# Side-chain changes in a minibinder against an OsmC family peroxiredoxin

Our target was an OsmC family peroxiredoxin from Hymenobacter, or possibly one domain of it. The site ran along the target's strands and reached onto the neighbouring loops and a helix.

The target sequence: MKHTLLTFDTDTMQGKVRNTLMGPEYGYTHVVGTSEEDMAVSLPINVVAHLTKSPEQALTDVKAVCQTLNISLKKCAILEVTEALTLSA

The starting minibinder, 71 residues long: SEEEEAIREELRLLMTLKEALNKPPGIKEARVIYYDPLLPPVAERLREFQREMRAQGRRLIFMPSFEELNQ

The predicted pose of the binder on its target:
Amino acid sequence: MKHTLLTFDTDTMQGKVRNTLMGPEYGYTHVVGTSEEDMAVSLPINVVAHLTKSPEQALTDVKAVCQTLNISLKKCAILEVTEALTLSA
Amino acid sequence: SEEEEAIREELRLLMTLKEALNKPPGIKEARVIYYDPLLPPVAERLREFQREMRAQGRRLIFMPSFEELNQ
């Protein structure tokens, strides 16, 4: 199972960018879990995830949102998660 | 100091990634596809994180940039 994590730093409007990405047009999520009802784990506030989009698409999306808002994307990091491991205490 | 602030901002992004990678379900392997790391202190901290993950049997793989991936 692969999914993409995206975190970003913009000159302004961080919350608007995040909320837009999580909106219906882009479909990112702030939470991840192992089941549909077990959404026990929230990502850090500046991290969003998408369960089906590629990292290439994620970069395109965040650039598109910043362009629409007429703001500058200062830096971002995008990861492709290819395997999950539950860490024991 | 402008340099110190830039380092702090990049370290914040790195710490955010570290926190996300350690959330359940624990991530065994992640590929860093885009990360524009440019400040030597931040790059060193990122390599330390990579080593920490490897010591736990986890892999953090760095890709140079999307431009190289898209070619």
């Amino acid at each position: 199972m692969k999914h993409t994590l995206l975190t970003f730093d913009t000159d302004t409007m961080q919350g608007k960018v995040r909320n837009t990405l999580m909106g219906p047009e882009y479909g990112y999520t702030h939470v991840v879990g192992t089941s549909e009802e077990d959404m026990a784990v929230s990502l850090p506030i500046n991290v969003v995830a998408h369960l089906t989009k590629s990292p290439e698409q994620a970069l395109t999306d965040v650039k598109a949102v910043c362009q629409t808002l007429n703001i500058s994307l200062k830096k971002c990091a995008i990861l492709e998660v290819t395997e999950a491991l539950t860490l024991s205490a | 100091s402008e340099e110190e602030e830039a380092i702090r901002e990049e370290l914040r992004l790195l710490m955010t990634l570290k926190e996300a990678l350690n959330k359940p379900p624990g991530i065994k392997e992640a590929r860093v596809i885009y990360y524009d790391p440019l400040l030597p202190p931040v790059a060193e901290r990122l390599r330390e994180f990579q080593r920490e993950m490897r010591a736990q049997g986890r892999r953090l793989i760095f890709m140079p940039s999307f431009e190289e991936l898209n070619q």

The binder laid its first helix across target Thr7, Pro44, Val47 and Lys75, and paired its first strand with the target's backbone around Ile78 and Glu80. All the structures and binding outcomes here were predicted by computer, and none was measured. At each step, a variant was compared with the best design so far, which I'll call the parent.

## Glu10 to Lys and Phe66 to Ile

Binder Glu10, in the first helix, had formed a salt bridge with target Lys75, while Phe66, in the third helix, had rested on target Pro55, Leu59 and Ile78. Predicted binding after changing them to Lys and Ile was weaker.

The variant could not be placed reliably on the target. Charge repulsion and the loss of an aromatic ring were both plausible causes, but this step could not separate them.

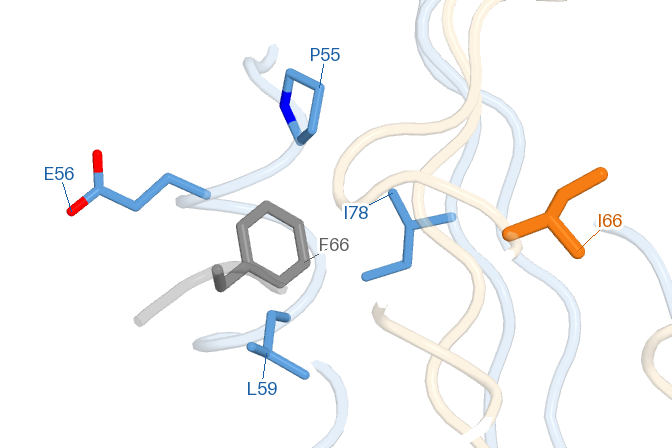
Phe66 to Ile, overlaid on the parent's pose near target Pro55, Glu56, Leu59 and Ile78, with the old side chain gray, the new one orange and target residues blue. Here and below, any dashes link polar atoms that lie close in one sampled model; some don't hold up in repeat predictions, and the text doesn't count them.

## Arg31 to Asn

On the binder's first strand, Arg31 had held target Glu80 through a backbone hydrogen bond and a salt bridge, and had touched Thr82. Computed against the parent, the change to Asn was negative for binding.

No dependable pose emerged. A short, neutral side chain cannot make that salt bridge, which may have steadied the paired strands.

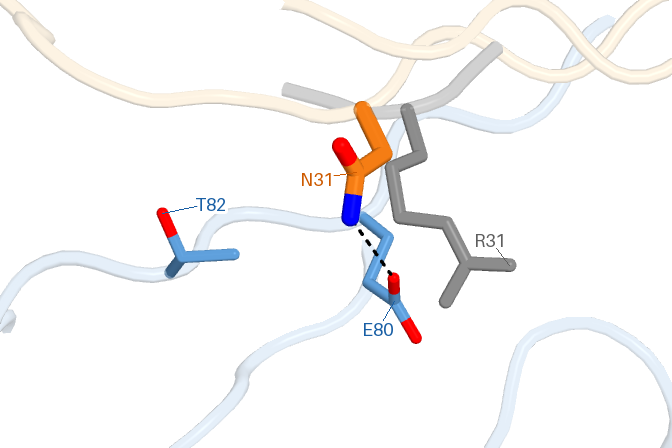
Arg31 to Asn, beside target Glu80 and Thr82.

## Pro24 to Leu

Pro24, in the loop after the binder's first helix, had only grazed target Val32 and Val41. Next to the parent, the Leu variant was predicted to bind far better.

Leucine settled against both valines, and binder Ile27 reached target Leu85, although a few contacts elsewhere dropped out. The longer side chain probably covered a hydrophobic patch that proline had left exposed. This variant became the parent.

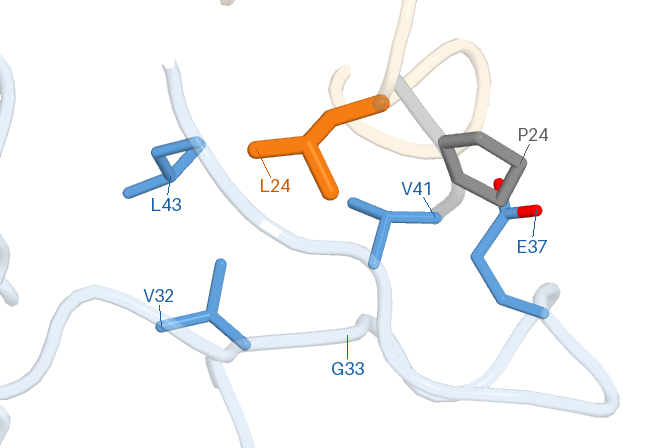
Pro24 to Leu, among target Val32, Gly33, Glu37, Val41 and Leu43.

## Pro25 to Glu

Next door, binder Pro25 had leaned on target Glu37. Introducing Glu there decreased the predicted affinity.

The glutamate found no lasting partner, and binder Ile27 came off target Leu85. An acid may have been unwelcome beside Glu37, or the loop may have needed proline's stiffness.

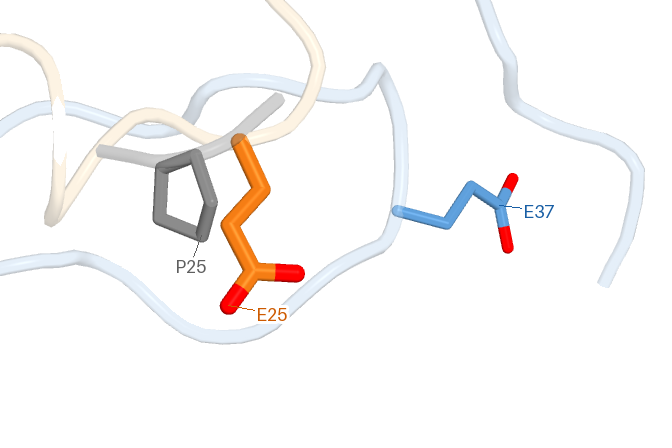
Pro25 to Glu, beside target Glu37.

## Leu24 to Phe and Glu29 to Tyr

Binder Leu24 had covered target Val32 and Val41, while Glu29 had just brushed target Val81 and Thr82. With Phe and Tyr in their places, the design ended up binding worse in the prediction.

Phenylalanine kept both valines and added target Leu43, and tyrosine made only glancing contact. The contacts did not explain the loss.

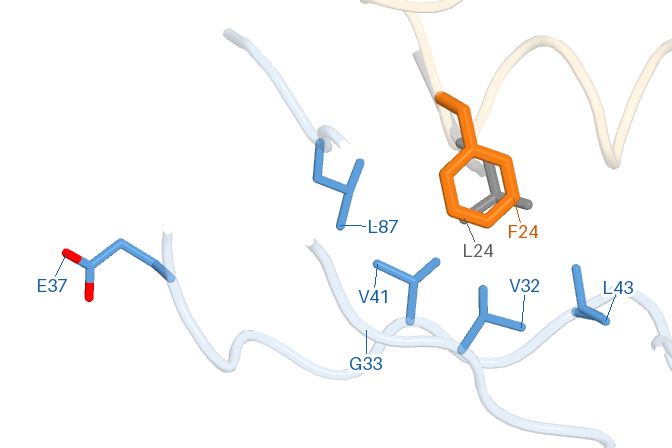
Leu24 to Phe, near target Val32, Val41 and Leu43.

## Arg31 to Glu and Asp36 to Asn

Binder Arg31 had bridged to target Glu80, despite lying near the positive Lys2, and binder Asp36 had rested against target Lys75. The variant with Glu31 and Asn36 looked, by computation, like a far worse binder than the parent.

Glu31 kept the backbone hydrogen bond but set its negative charge beside Glu80. Asn36 stayed on Lys75 and bonded to the backbone of target Lys74. Trading attraction for repulsion was a likely cause, consistent with Arg31 to Asn, though Asn36 may have contributed.

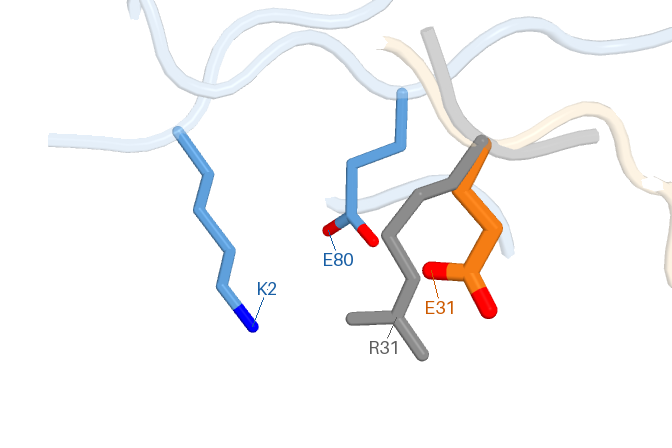
Arg31 to Glu, with target Lys2 and Glu80.

## Leu60 to Pro

Leu60, on the binder's second strand, had scarcely reached target Leu79. Modelled binding after the change to Pro was weaker.

Proline had no persistent contact with the target. It lacks a backbone amide hydrogen and suits strands poorly, so the cost may have arisen within the binder's own fold.

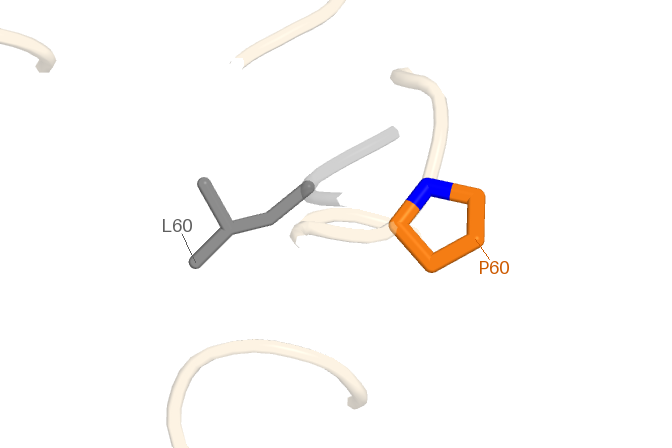
Leu60 to Pro, with the parent overlaid on the variant's pose and no target residue close enough to draw.

## Asp36 to Tyr

Asp36, just past the binder's first strand, had lain against target Lys75. The computed effect of Tyr, relative to the parent, was essentially flat.

The ring touched both Lys75 and target Cys76, but that extra contact apparently bought little. The parent kept its aspartate.

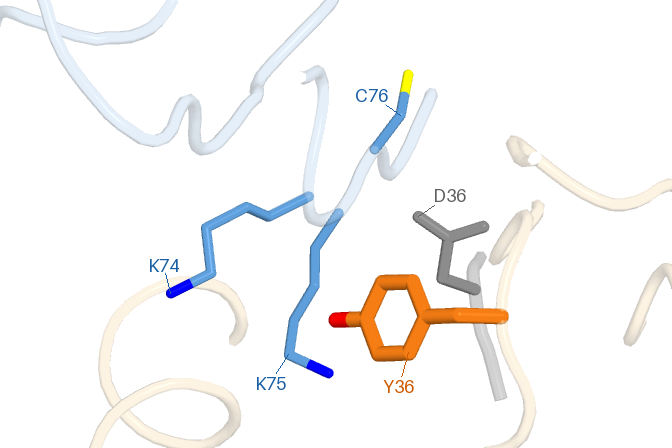
Asp36 to Tyr, beside target Lys74, Lys75 and Cys76.

## Leu24 to Lys

Recall that binder Leu24 had sat on target Val32 and Val41. Compared with the parent, the Lys variant was expected to bind worse.

Lysine kept Val32, lost Val41 and formed a salt bridge with target Glu83. That charge pair seemingly could not make up for poorer cover of the hydrophobic patch.

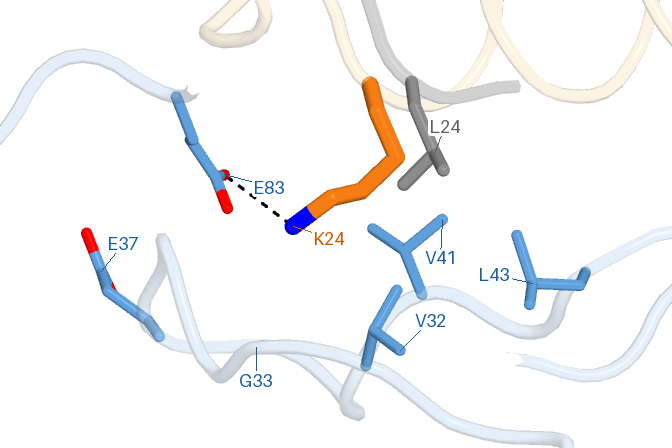
Leu24 to Lys, near target Val32, Val41 and Glu83.

## Leu13 to Lys

From the binder's first helix, Leu13 had nestled among target Thr7, Phe8, Lys75 and Cys76. Putting Lys there lowered the computed affinity.

Of those contacts, only Lys75 remained. A charged group probably fitted badly in a spot that suited a nonpolar side chain, especially beside another lysine.

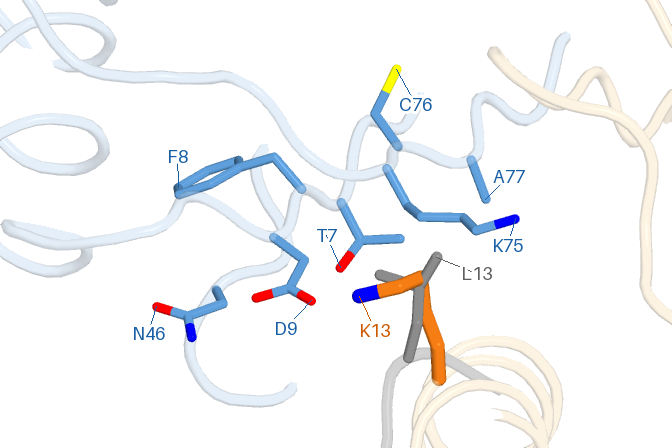
Leu13 to Lys, near target Thr7, Phe8, Lys75 and Cys76.

## Thr16 to Asn

One helical turn along, binder Thr16 had touched target Pro44. With Asn in its place, the design ended up with better predicted binding.

Asparagine hydrogen-bonded to target Thr7 and lay against both Thr7 and Val47, while binder Leu13 gained contact with target Ala77. The amide's slightly longer reach probably let it meet the target's hydroxyl. The new parent carried Asn16 along with Leu24.

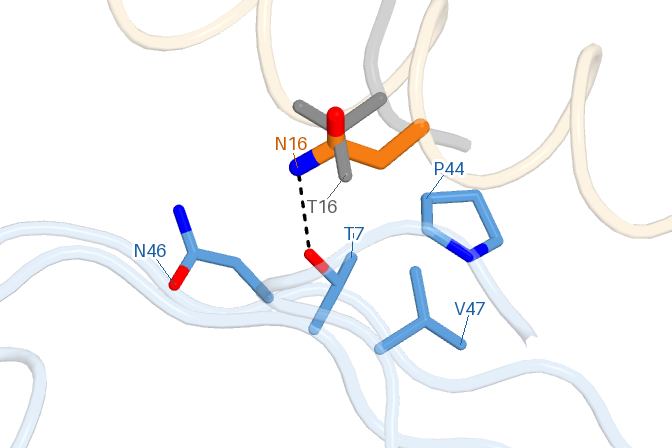
Thr16 to Asn, among target Thr7, Pro44, Asn46 and Val47.

## Arg12 to Glu and Ile27 to Pro

Binder Arg12 had made a salt bridge with target Asp9, and Ile27, in the loop, had fitted against target Thr34, Val81 and Leu85. In the model, the variant with Glu12 and Pro27 looked like a much poorer binder than the parent.

Glu12 held nothing steadily, Pro27 only skimmed target Glu83 and Ala84, and binder Leu24 left its patch for target Val81. Proline may have redirected the loop, but the charge reversal could also have mattered.

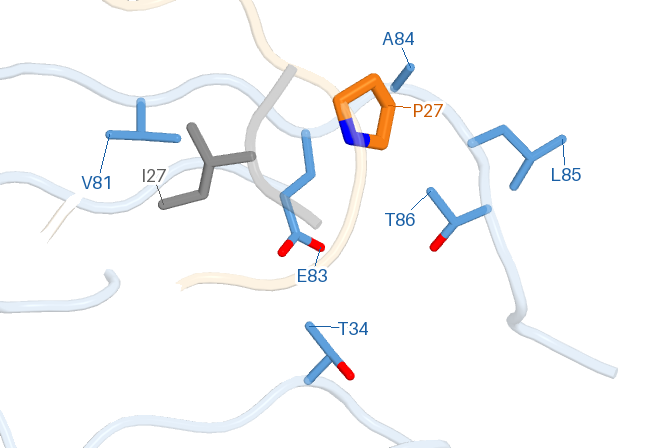
Ile27 to Pro, near target Thr34, Val81, Glu83, Ala84 and Leu85.

## Leu13 to His

By now, binder Leu13 was touching target Thr7, Phe8, Lys75, Cys76 and Ala77. Predicted binding after the change to His was far weaker.

Histidine kept all those neighbours and even hydrogen-bonded to Thr7, but binder Asn16 lost its hold on Thr7 and target Val47. The ring may have displaced the asparagine. Together with the lysine result, this suggested that position 13 preferred a nonpolar side chain.

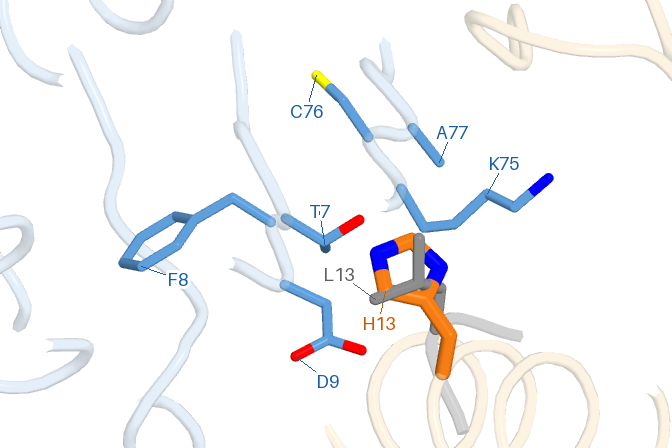
Leu13 to His, among target Thr7, Phe8, Lys75, Cys76 and Ala77.

## Val32 to Ile and Tyr34 to Phe

On the binder's first strand, its own Val32 had lightly touched target Ile78 and Leu79, and Tyr34 had rested on target Ala77. Computed against the parent, Ile32 and Phe34 together were positive for binding.

Isoleucine made fuller contact with Leu79, phenylalanine stayed on Ala77, and binder Leu17 joined it there. Binder Glu10 lost its salt bridge to target Lys75. An added methyl group and a removed hydroxyl plausibly suited this nonpolar surface, though neither was tested alone. Both changes passed into the parent.

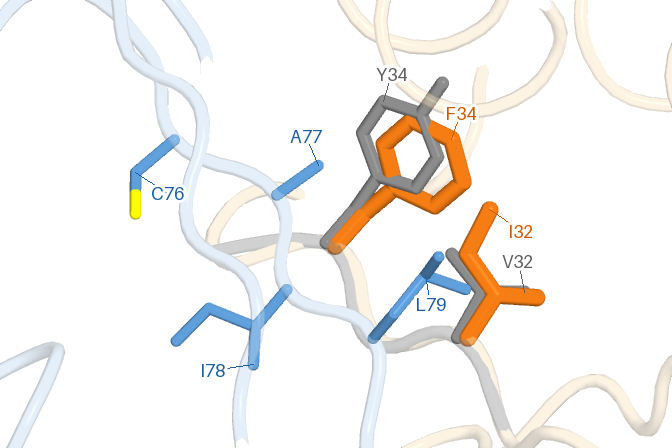
Val32 to Ile and Tyr34 to Phe, along target Cys76, Ala77, Ile78 and Leu79.

## Glu10 to Gln and Gly26 to Ala

Binder Glu10 had still been touching target Lys75, and the backbone of Gly26 had hydrogen-bonded to target Glu37. Next to the parent, the variant with Gln10 and Ala26 was predicted to bind about equally well.

Glutamine only grazed Lys75, and alanine met target Thr34. Small gains and losses elsewhere may have cancelled, and neither change was kept.

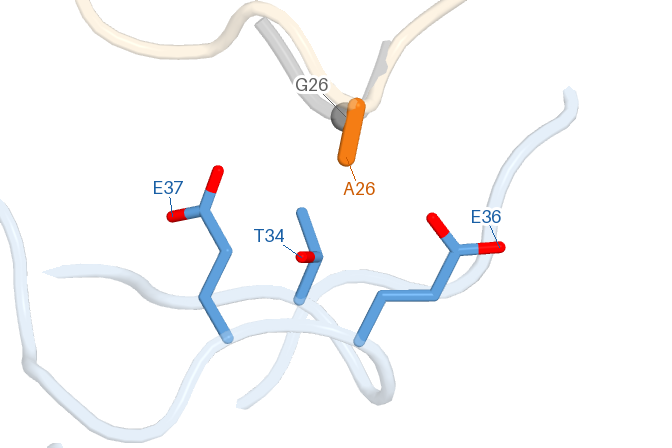
Gly26 to Ala, beside target Thr34, Glu36 and Glu37.

## Gly26 to Ala and Phe62 to Lys

Binder Gly26 had made that same bond to target Glu37, while Phe62, on the second strand, had no regular partner on the target. Introducing Ala26 and Lys62 left the modelled affinity about unchanged.

Alanine touched target Thr34 and Glu36, perhaps offsetting the lost salt bridge between binder Lys28 and Glu36. Lys62 stayed clear of the interface, and the parent stood.

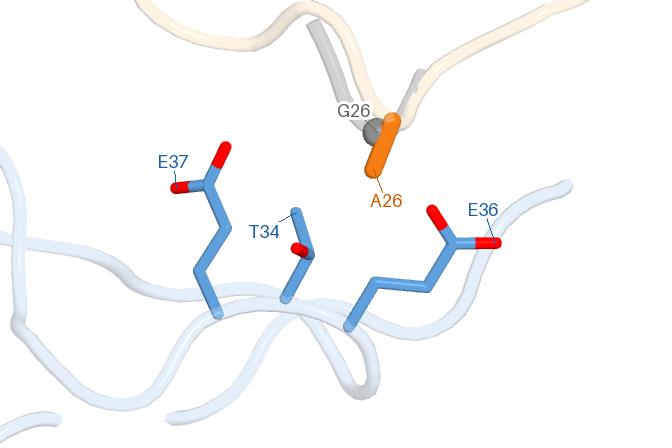
Gly26 to Ala, with target Thr34, Glu36 and Glu37.

## Ala20 to Gln

Ala20, on the binder's first helix, had sat against target Pro44. With Gln there, the design ended up binding far worse in the model.

Glutamine reached target Val47 and hydrogen-bonded to Thr7, but binder Leu13 came away from target Phe8 and Lys75. The larger side chain probably shifted the helix where it lay close to the target.

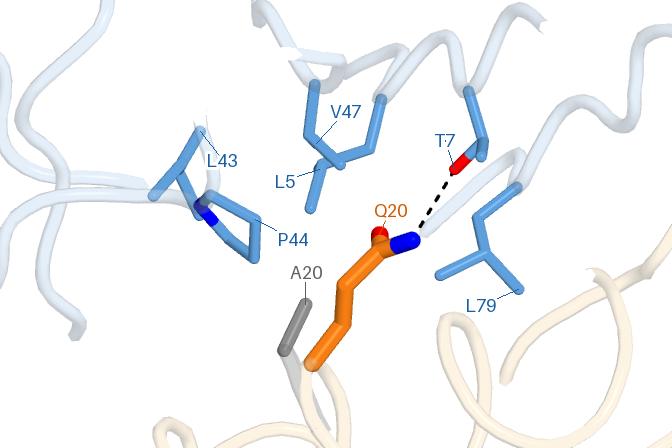
Ala20 to Gln, near target Thr7, Pro44, Val47 and Leu79.

## Glu10 to Gln

Here binder Glu10, which had leaned on target Lys75, was changed alone. The Gln variant looked like neither a better nor a worse binder than the parent in the prediction.

Glutamine lay against Lys75 too, suggesting that the charge mattered little in this parent. The change was not carried forward.

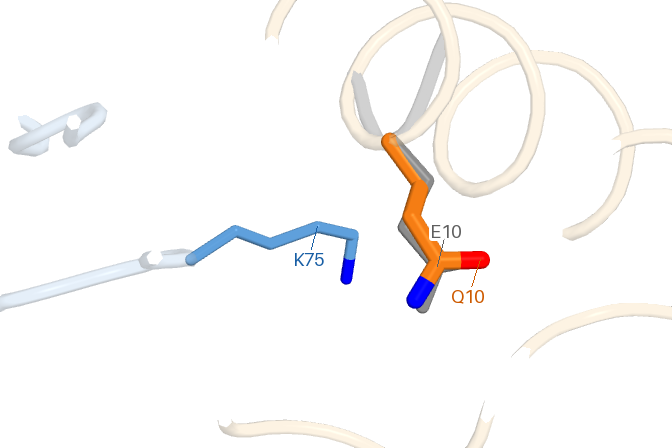
Glu10 to Gln, beside target Lys75.

## Phe62 to Lys

Binder Phe62 had made no sustained contact with the target. Computed binding after the change to Lys alone was about the same.

Lysine made none either, which probably explained the tolerance, although a few contacts elsewhere dropped out. The parent kept Phe62.

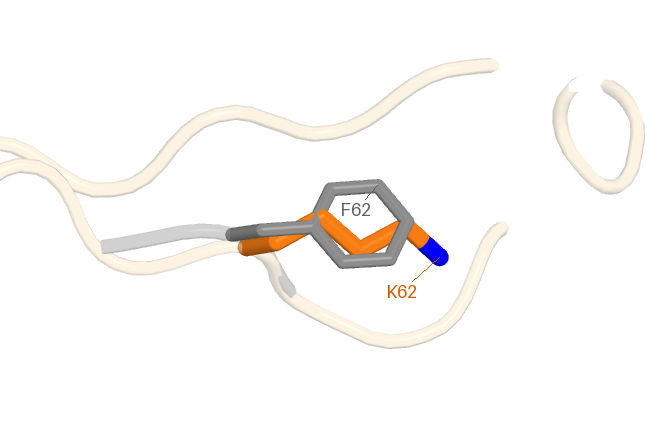
Phe62 to Lys, with no target residue close enough to draw.

## Pro24 to Leu, Thr16 to Asn, Val32 to Ile and Tyr34 to Phe together

The best design overall carried these four changes. It had a confidently modelled interface and was predicted to bind far better than the starting design.

Its sequence: SEEEEAIREELRLLMNLKEALNKLPGIKEARIIFYDPLLPPVAERLREFQREMRAQGRRLIFMPSFEELNQ

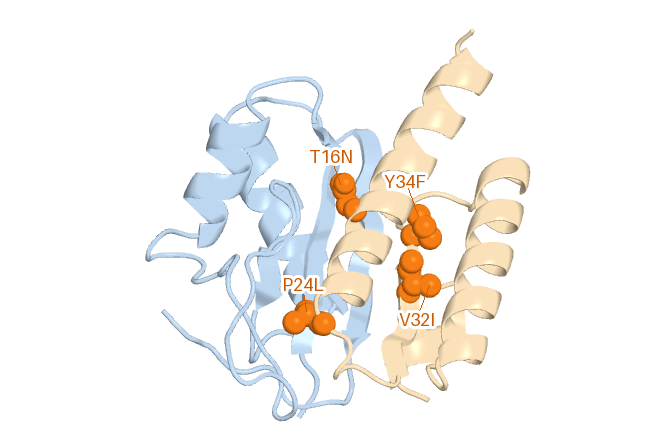
The whole final complex, with the target pale blue, the binder pale orange and the side chains that differ from the start as orange spheres.

So what did this target want from a binder? On the first helix, the predictions favored nonpolar Leu13 against the target's strands, Asn16 bonded to target Thr7, and a small Ala20 against target Pro44. In the loop, they favored Leu24 on target Val32 and Val41, followed by Pro25.

On the pairing strand, they favored a positive Arg31 opposite target Glu80, although only the backbone bond between them showed in the final model. They also favored the nonpolar pair Ile32 and Phe34, over target Leu79 and Ala77. Binder Ile27 and Phe66 supplied further hydrophobic contact, and Arg12 a salt bridge to target Asp9, but none of the three was tested alone. Binder positions 10, 26, 36 and 62 each tolerated a substitution.

The predictions argued against charged or polar residues at binder position 13, lysine at 24, a long side chain at 20, acids facing target Glu37 or Glu80, and proline in the second strand. Nor was a new polar bond enough by itself. Positions 13, 16 and 20 could each hydrogen-bond to target Thr7, but predicted binding improved only with Asn16, which left the neighbouring helix contacts in place.